The target is an ArnR1-like winged helix-turn-helix domain-containing protein from Methanosarcinales.

Target sequence: MKRSRLEIMLSILKAAENGANKAKVVRNANLNFAAASKYLDFLSEGGFISLDKDIYTTTKKGLEYIEKLEEISIKEF

Starting minibinder: SDEELREALRKAKRLLVRAIAKLIDEGNKEAIKKLFGFYIEVSDAEDDLSLKGKLREGFKFVRRVMREAGLEETAEELEELEEEVMGAD

Structure prediction before any mutation:
Amino acid sequence: MKRSRLEIMLSILKAAENGANKAKVVRNANLNFAAASKYLDFLSEGGFISLDKDIYTTTKKGLEYIEKLEEISIKEF
Amino acid sequence: SDEELREALRKAKRLLVRAIAKLIDEGNKEAIKKLFGFYIEVSDAEDDLSLKGKLREGFKFVRRVMREAGLEETAEELEELEEEVMGAD
Repeated sequence: MKRSRLEIMLSILKAAENGANKAKVVRNANLNFAAASKYLDFLSEGGFISLDKDIYTTTKKGLEYIEKLEEISIKEF
Repeated sequence: SDEELREALRKAKRLLVRAIAKLIDEGNKEAIKKLFGFYIEVSDAEDDLSLKGKLREGFKFVRRVMREAGLEETAEELEELEEEVMGAD
């Protein structure tokens, strides 16, 4: 099943809400390592997720974007 | 040089991140998907500079998408970076 890029971003932001290492992100978002790295780099550069001691944590900005991304995904229907 | 090209590609990635953030705030799903697709292509080219030539159509496409979404200044910035990337042999 092919997911949209928005669904993948949402999955990562949710997986990291309370902190996640990269392995947990890969597992929970059902990605391979290389794909997860590109998404995490994007989310980190945008300030949606932060990295501290190998733990990715969704930022306040990222939490606000979870709500926005869910609205966008729902409106597809 | 290779480093100058990589720096231009990094600048393009930062611009795309800013643009996508604005589009998320506006709820413009189709533009978000299109720009993120190009972000991945630029990232791939940063990893393998031989892919630079494949970015030509993406630069044109994304500039149009940005202008249609009301991001005219961002499209102008991208055009400048396009010149740096495509002219930096």

All structures and binding effects here are predictions from computer models, not measurements.

The first mutant, K33→E, is predicted to be helpful. The lysine's salt bridge with target E76 gives way to a glutamate that lies against target R5 and hydrogen bonds to the backbone of R5 and L6. Those residues begin a helix, where exposed backbone NH groups welcome a carboxylate, which probably explains the gain. This becomes the running best.

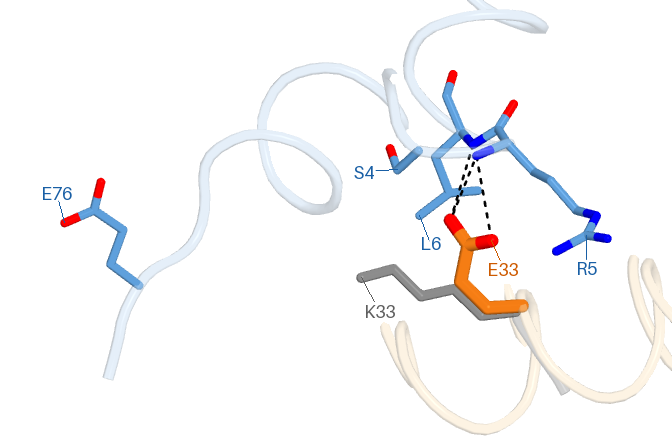
K33→E with the old side chain in gray, the new one in orange, and target S4, R5, L6 and E76 in blue. Here and below, any dashes link polar atoms that lie close in one sampled model; only those that persist from model to model count as bonds in the text.

V17→T/A21→I/R63→M is also predicted to be helpful. In the binder's first helix, T17 keeps the valine's contacts with target F42 and E45, while I21 rests on target G46 and F48, which alanine at most grazed. M63 makes no lasting contact. Better filling at 21 is a plausible cause, though the edits are not separated. All three carry forward.

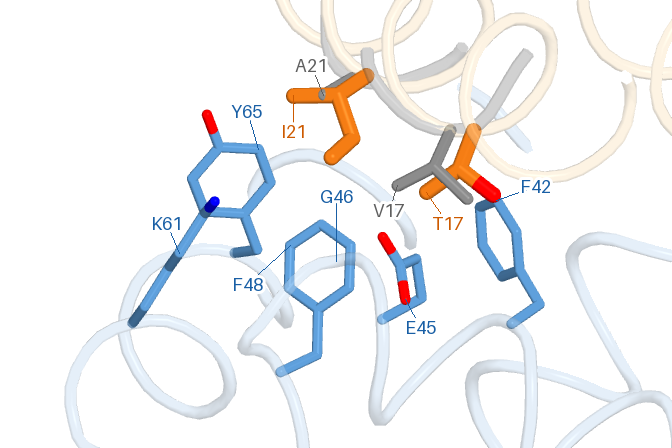
V17→T and A21→I near target F42, E45, G46, F48 and Y65.

I40→L, in the second helix, is predicted to be harmless. Leucine still touches target K38 and adds target Y39, but exchanging these similar hydrophobic side chains brings no clear gain. The running best keeps isoleucine.

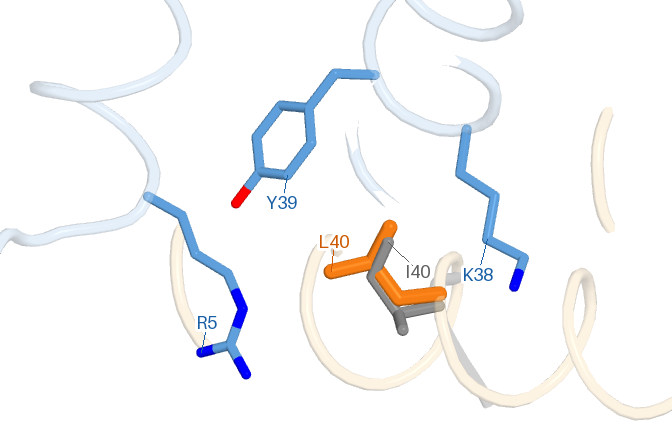
I40→L beside target R5, K38 and Y39.

The prediction for K29→E/E33→V/G37→D is harmful. Binder position 29 loses its hydrogen bonds to the backbone of target S73 and K75, and V33 cannot replace the glutamate's bonds to target R5 and L6. A new salt bridge from D37 to target R5 apparently fails to compensate.

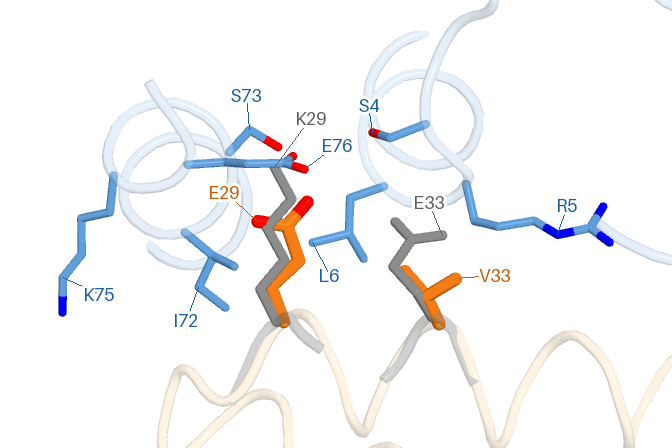
K29→E and E33→V with target R5, L6, I72, S73 and K75.

E33→D/F36→Y/G37→T is predicted to be very harmful. D33 forms a salt bridge with target R5 but gives up the backbone bonds, perhaps because it is a carbon shorter. Y36 adds a hydrogen bond to the backbone of target Y39, and T37 adds one to target R5. Extra polar contacts do not guarantee a better design.

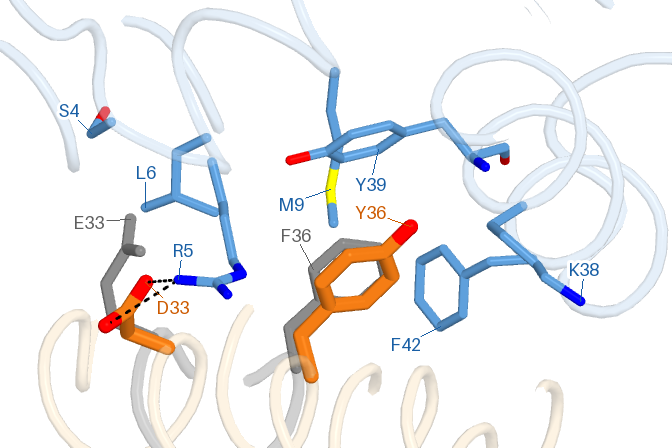
F36→Y and E33→D among target R5, L6, M9, Y39 and F42.

K11→E/F36→M/Y39→F is predicted to be helpful. M36 occupies the same patch as the phenylalanine, formed by target R5, M9, Y39 and F42. Binder F39 gives up the tyrosine's hydrogen bond to the backbone of target F42 and lies against target D41 and F42, while E11 has no stable partner. Flexible methionine may fit the patch more comfortably, but no edit can take sole credit. This mutant is the new running best.

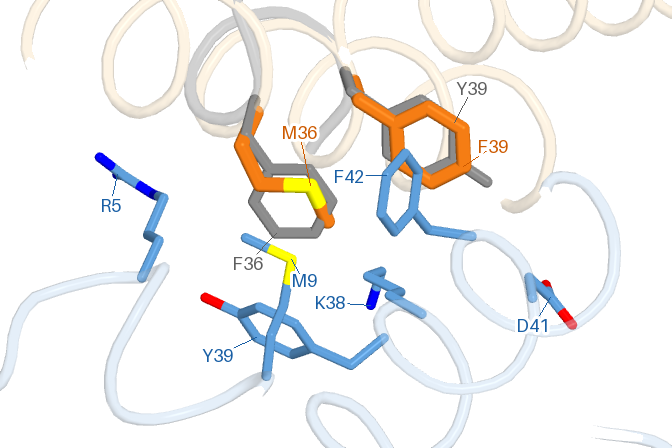
F36→M and Y39→F against target R5, M9, Y39, D41 and F42.

K29→R/I40→L/E80→R comes out as harmless in the prediction. Arginine, long and positive like lysine, keeps the contacts with target L6 and I72 and the bond to the S73 backbone, though it loses touch with E76. L40 still meets target Y39, and R80 does not engage the target. The running best is unchanged.

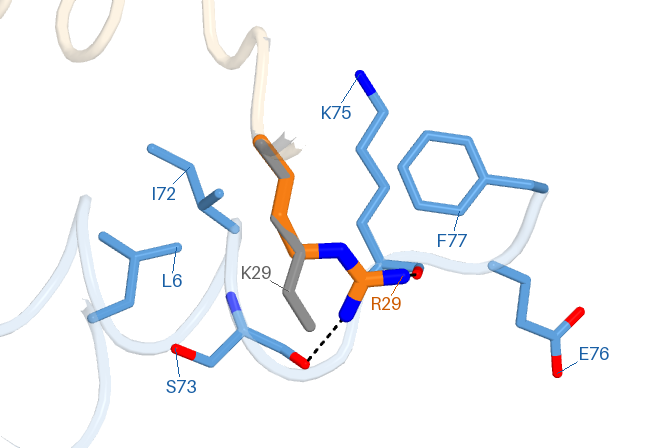
K29→R near target L6, I72, S73 and E76.

On its own, I24→W is predicted to be very harmful. Isoleucine sits against target Y65 and L69. Tryptophan also reaches target M9, F42 and F48 and bonds to the Y65 backbone. However, binder K29 loses its bond to target S73, and binder I32 loses target I72, suggesting that the large ring pushes its neighbors out of position.

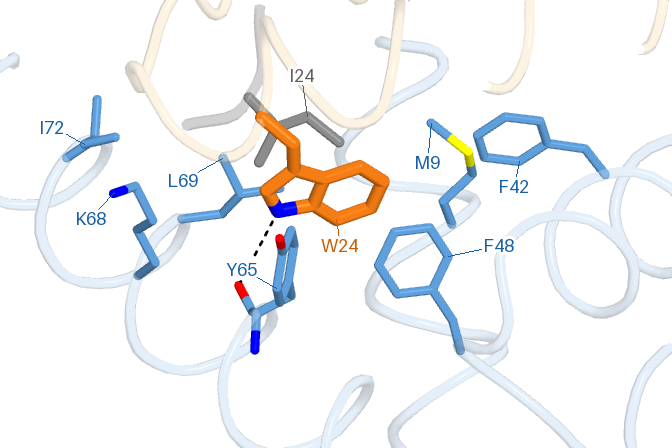
I24→W among target M9, F42, F48, Y65 and L69.

R14→Q/I24→Y/F39→M is likewise predicted to be very harmful. It alters the binder residues facing target E45, Y65 and L69, and D41 and F42, respectively. The model cannot place this binder reliably, so there are no new contacts to interpret. Another aromatic ring at 24 is a reasonable suspect.

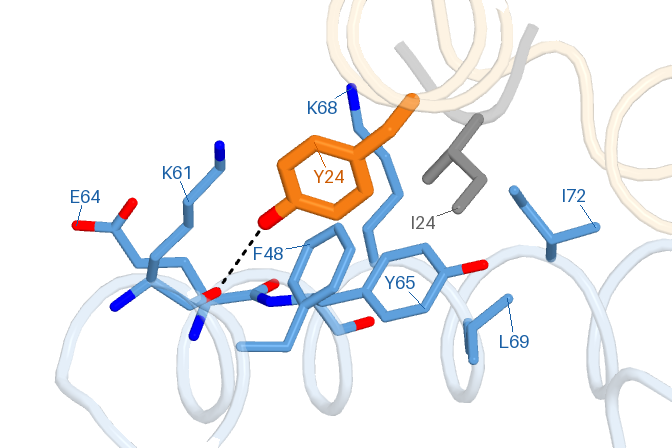
I24→Y with target F48, Y65, K68 and L69.

For K13→R/E33→Q/S43→D, the predicted effect is harmful. R13 gains a salt bridge with target E45. D43 gains one with target K38, but also sits close to the negative target D41. Neutral Q33 keeps the bond to the target's R5 backbone and loses the one to L6. Either the repulsion or the weaker hold on the helix end could be responsible.

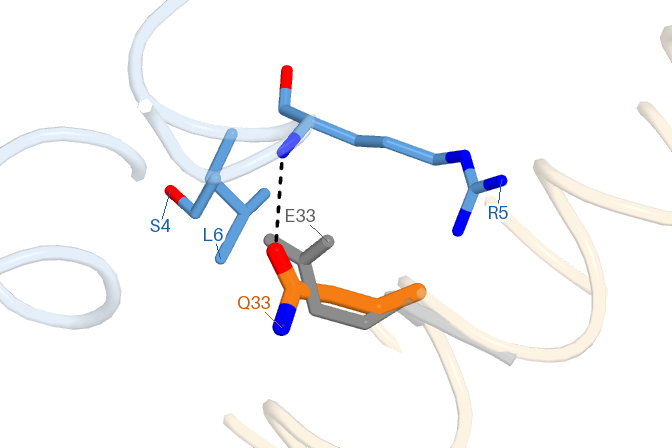
E33→Q beside target S4, R5 and L6.

The single edit E33→R is predicted to be very harmful. Arginine only brushes target R5, and the backbone bonds disappear. A positive hydrogen bond donor seems a poor match for a site that offers NH groups and an arginine of its own.

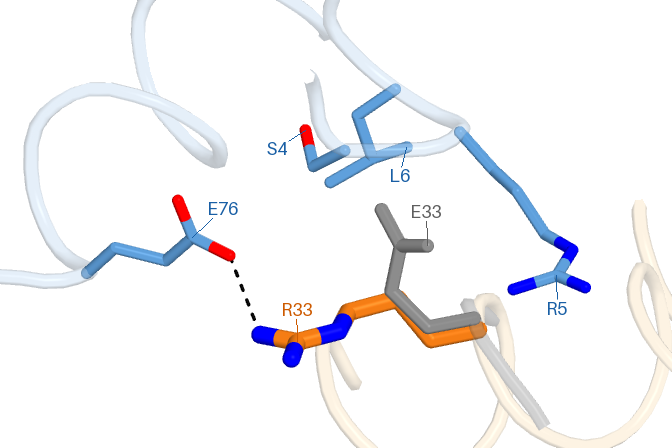
E33→R with target S4, R5, L6 and E76.

T74→H is predicted to be harmless. Neither side chain at this position in the binder's fourth helix holds a contact with the target, and the edit is not kept.

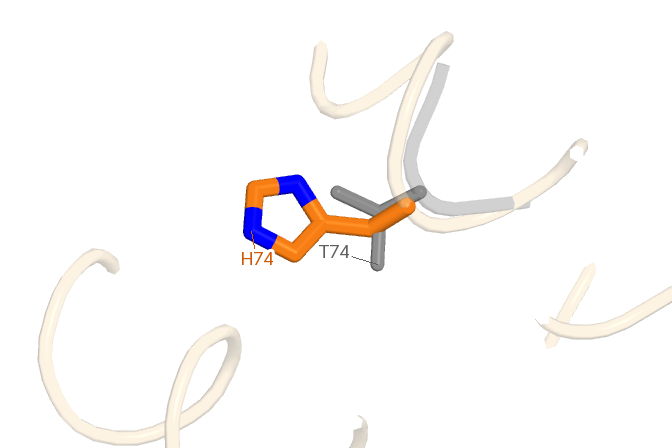
T74→H, with no target residue near enough to be shown.

E33→V alone is predicted to be very harmful. Short, nonpolar valine makes only glancing contact with target R5 and L6. Since it adds no positive charge, the result suggests that losing the glutamate's interactions is costly in itself.

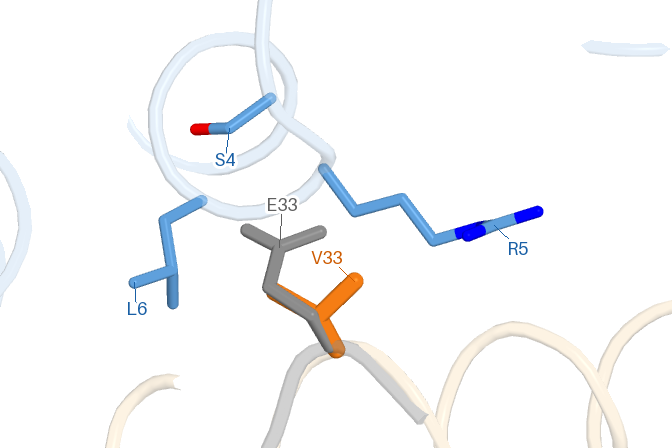
E33→V next to target S4, R5 and L6.

Combining I20→L/E33→D/M36→F is predicted to be very harmful too. L20 stays on target F42 and F36 covers the same patch as methionine, although binder I40 slips off target Y39. The clearest loss is at D33, which keeps the negative charge but hardly reaches target R5. Length appears to matter as well as charge.

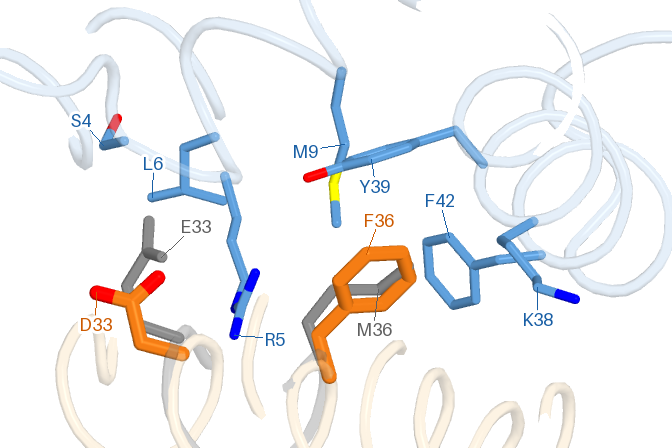
M36→F and E33→D around target R5, L6, M9, Y39 and F42.

I21→V/K29→N/F39→I receives a very harmful prediction. Each edit shrinks a contacting side chain: binder 21 faces target G46 and F48, 29 faces L6, I72, S73 and E76, and 39 faces D41 and F42. No trustworthy bound arrangement emerges, so contacts cannot show which edit matters most.

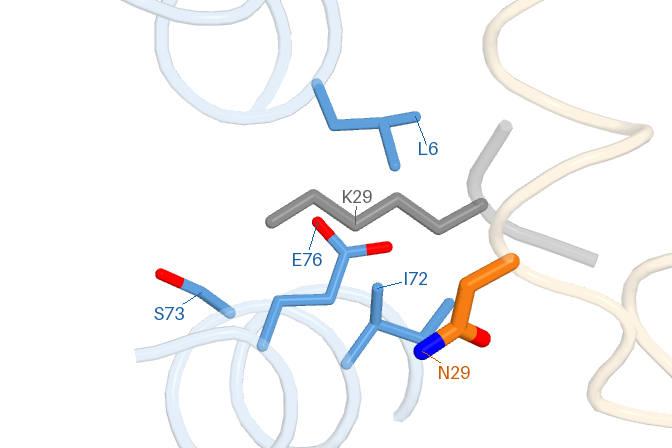
K29→N near target L6, I72, S73 and E76.

D25→E/K29→R/F39→Y is predicted to be harmful. E25 preserves the hydrogen bond to target Y65. R29 moves its backbone bond from target S73 to I72 and forms a salt bridge with E76. Binder Y39 bonds to target E45 and the F42 backbone but leaves D41, and binder E33 loses the bond from its own backbone to target R5. These exchanges do not clearly explain the decline.

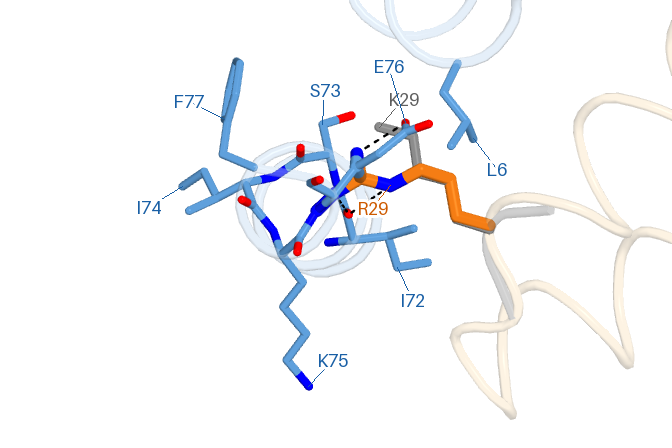
K29→R with target L6, I72, S73 and E76.

With D25→K/E33→R/I40→V, the predicted result is very harmful, and the model settles on no dependable complex. The edits replace the binder's hydrogen bond partner for target Y65, its anchor at R5 and L6, and a contact with target Y39. E33→R was very harmful alone and may be enough to account for this.

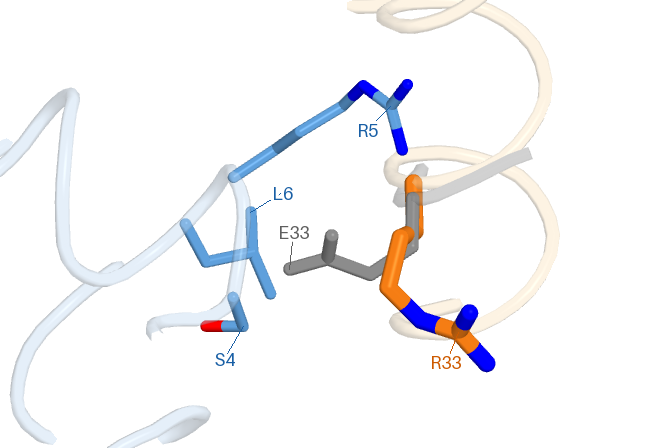
E33→R beside target S4, R5 and L6.

I21→V/I32→E/E33→D is predicted to be harmful. V21 keeps target F48 but loses G46. E32 brings a charge next to the hydrophobic target L6, leaves I72 and bonds to Y65, which binder D25 no longer contacts. D33 again trades the side chain's backbone bonds for a salt bridge with target R5. Any of these losses may contribute.

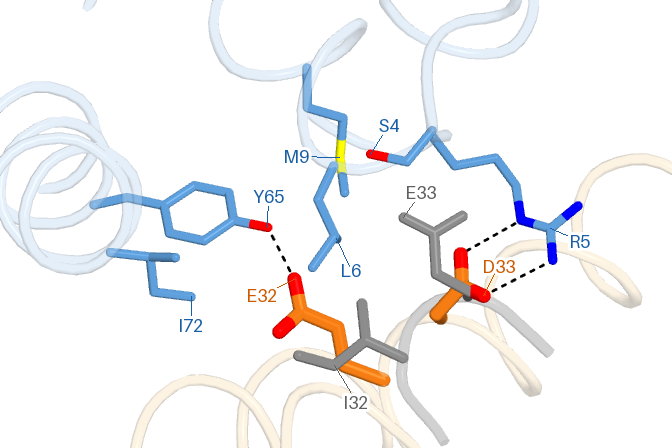
E33→D and I32→E among target R5, L6, Y65 and I72.

The best design overall carries K11→E/V17→T/A21→I/K33→E/F36→M/Y39→F/R63→M. It is predicted to bind far better than the starting design, with a confidently modelled interface.

Final sequence: SDEELREALREAKRLLTRAIIKLIDEGNKEAIEKLMGFFIEVSDAEDDLSLKGKLREGFKFVMRVMREAGLEETAEELEELEEEVMGAD

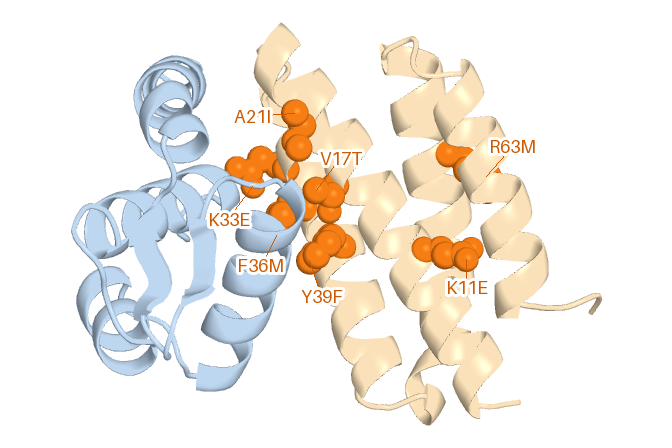
The final complex, with the target in pale blue, the binder in pale orange and the side chains changed from the start as orange spheres.

Above all, the predictions favor glutamate at binder position 33, where it can bond to the backbone of target R5 and L6. Lysine, arginine and valine each do worse there, as does every combination containing aspartate or glutamine at that position.

Alongside this anchor, the favored design presents a hydrophobic face from its first two helices. I20, M36 and F39 surround target F42, I21 covers target G46 and F48, I24 meets target Y65 and L69, and I32 meets target L6 and I72. Isoleucine or leucine serves at 40, against target Y39. At the edges, the models favor a long, positive side chain at 29 reaching toward target S73. The best design also retains R14 and T17 by target E45, D25 bonded to target Y65, and D44 paired with target K38, though their individual contributions are untested.

The predictions argue against a large aromatic ring at 24 and, less firmly, against shrinking several contact residues together or putting a charge at 32. An added salt bridge or hydrogen bond is no reason to expect tighter binding if it costs the glutamate's hold on the start of the target helix.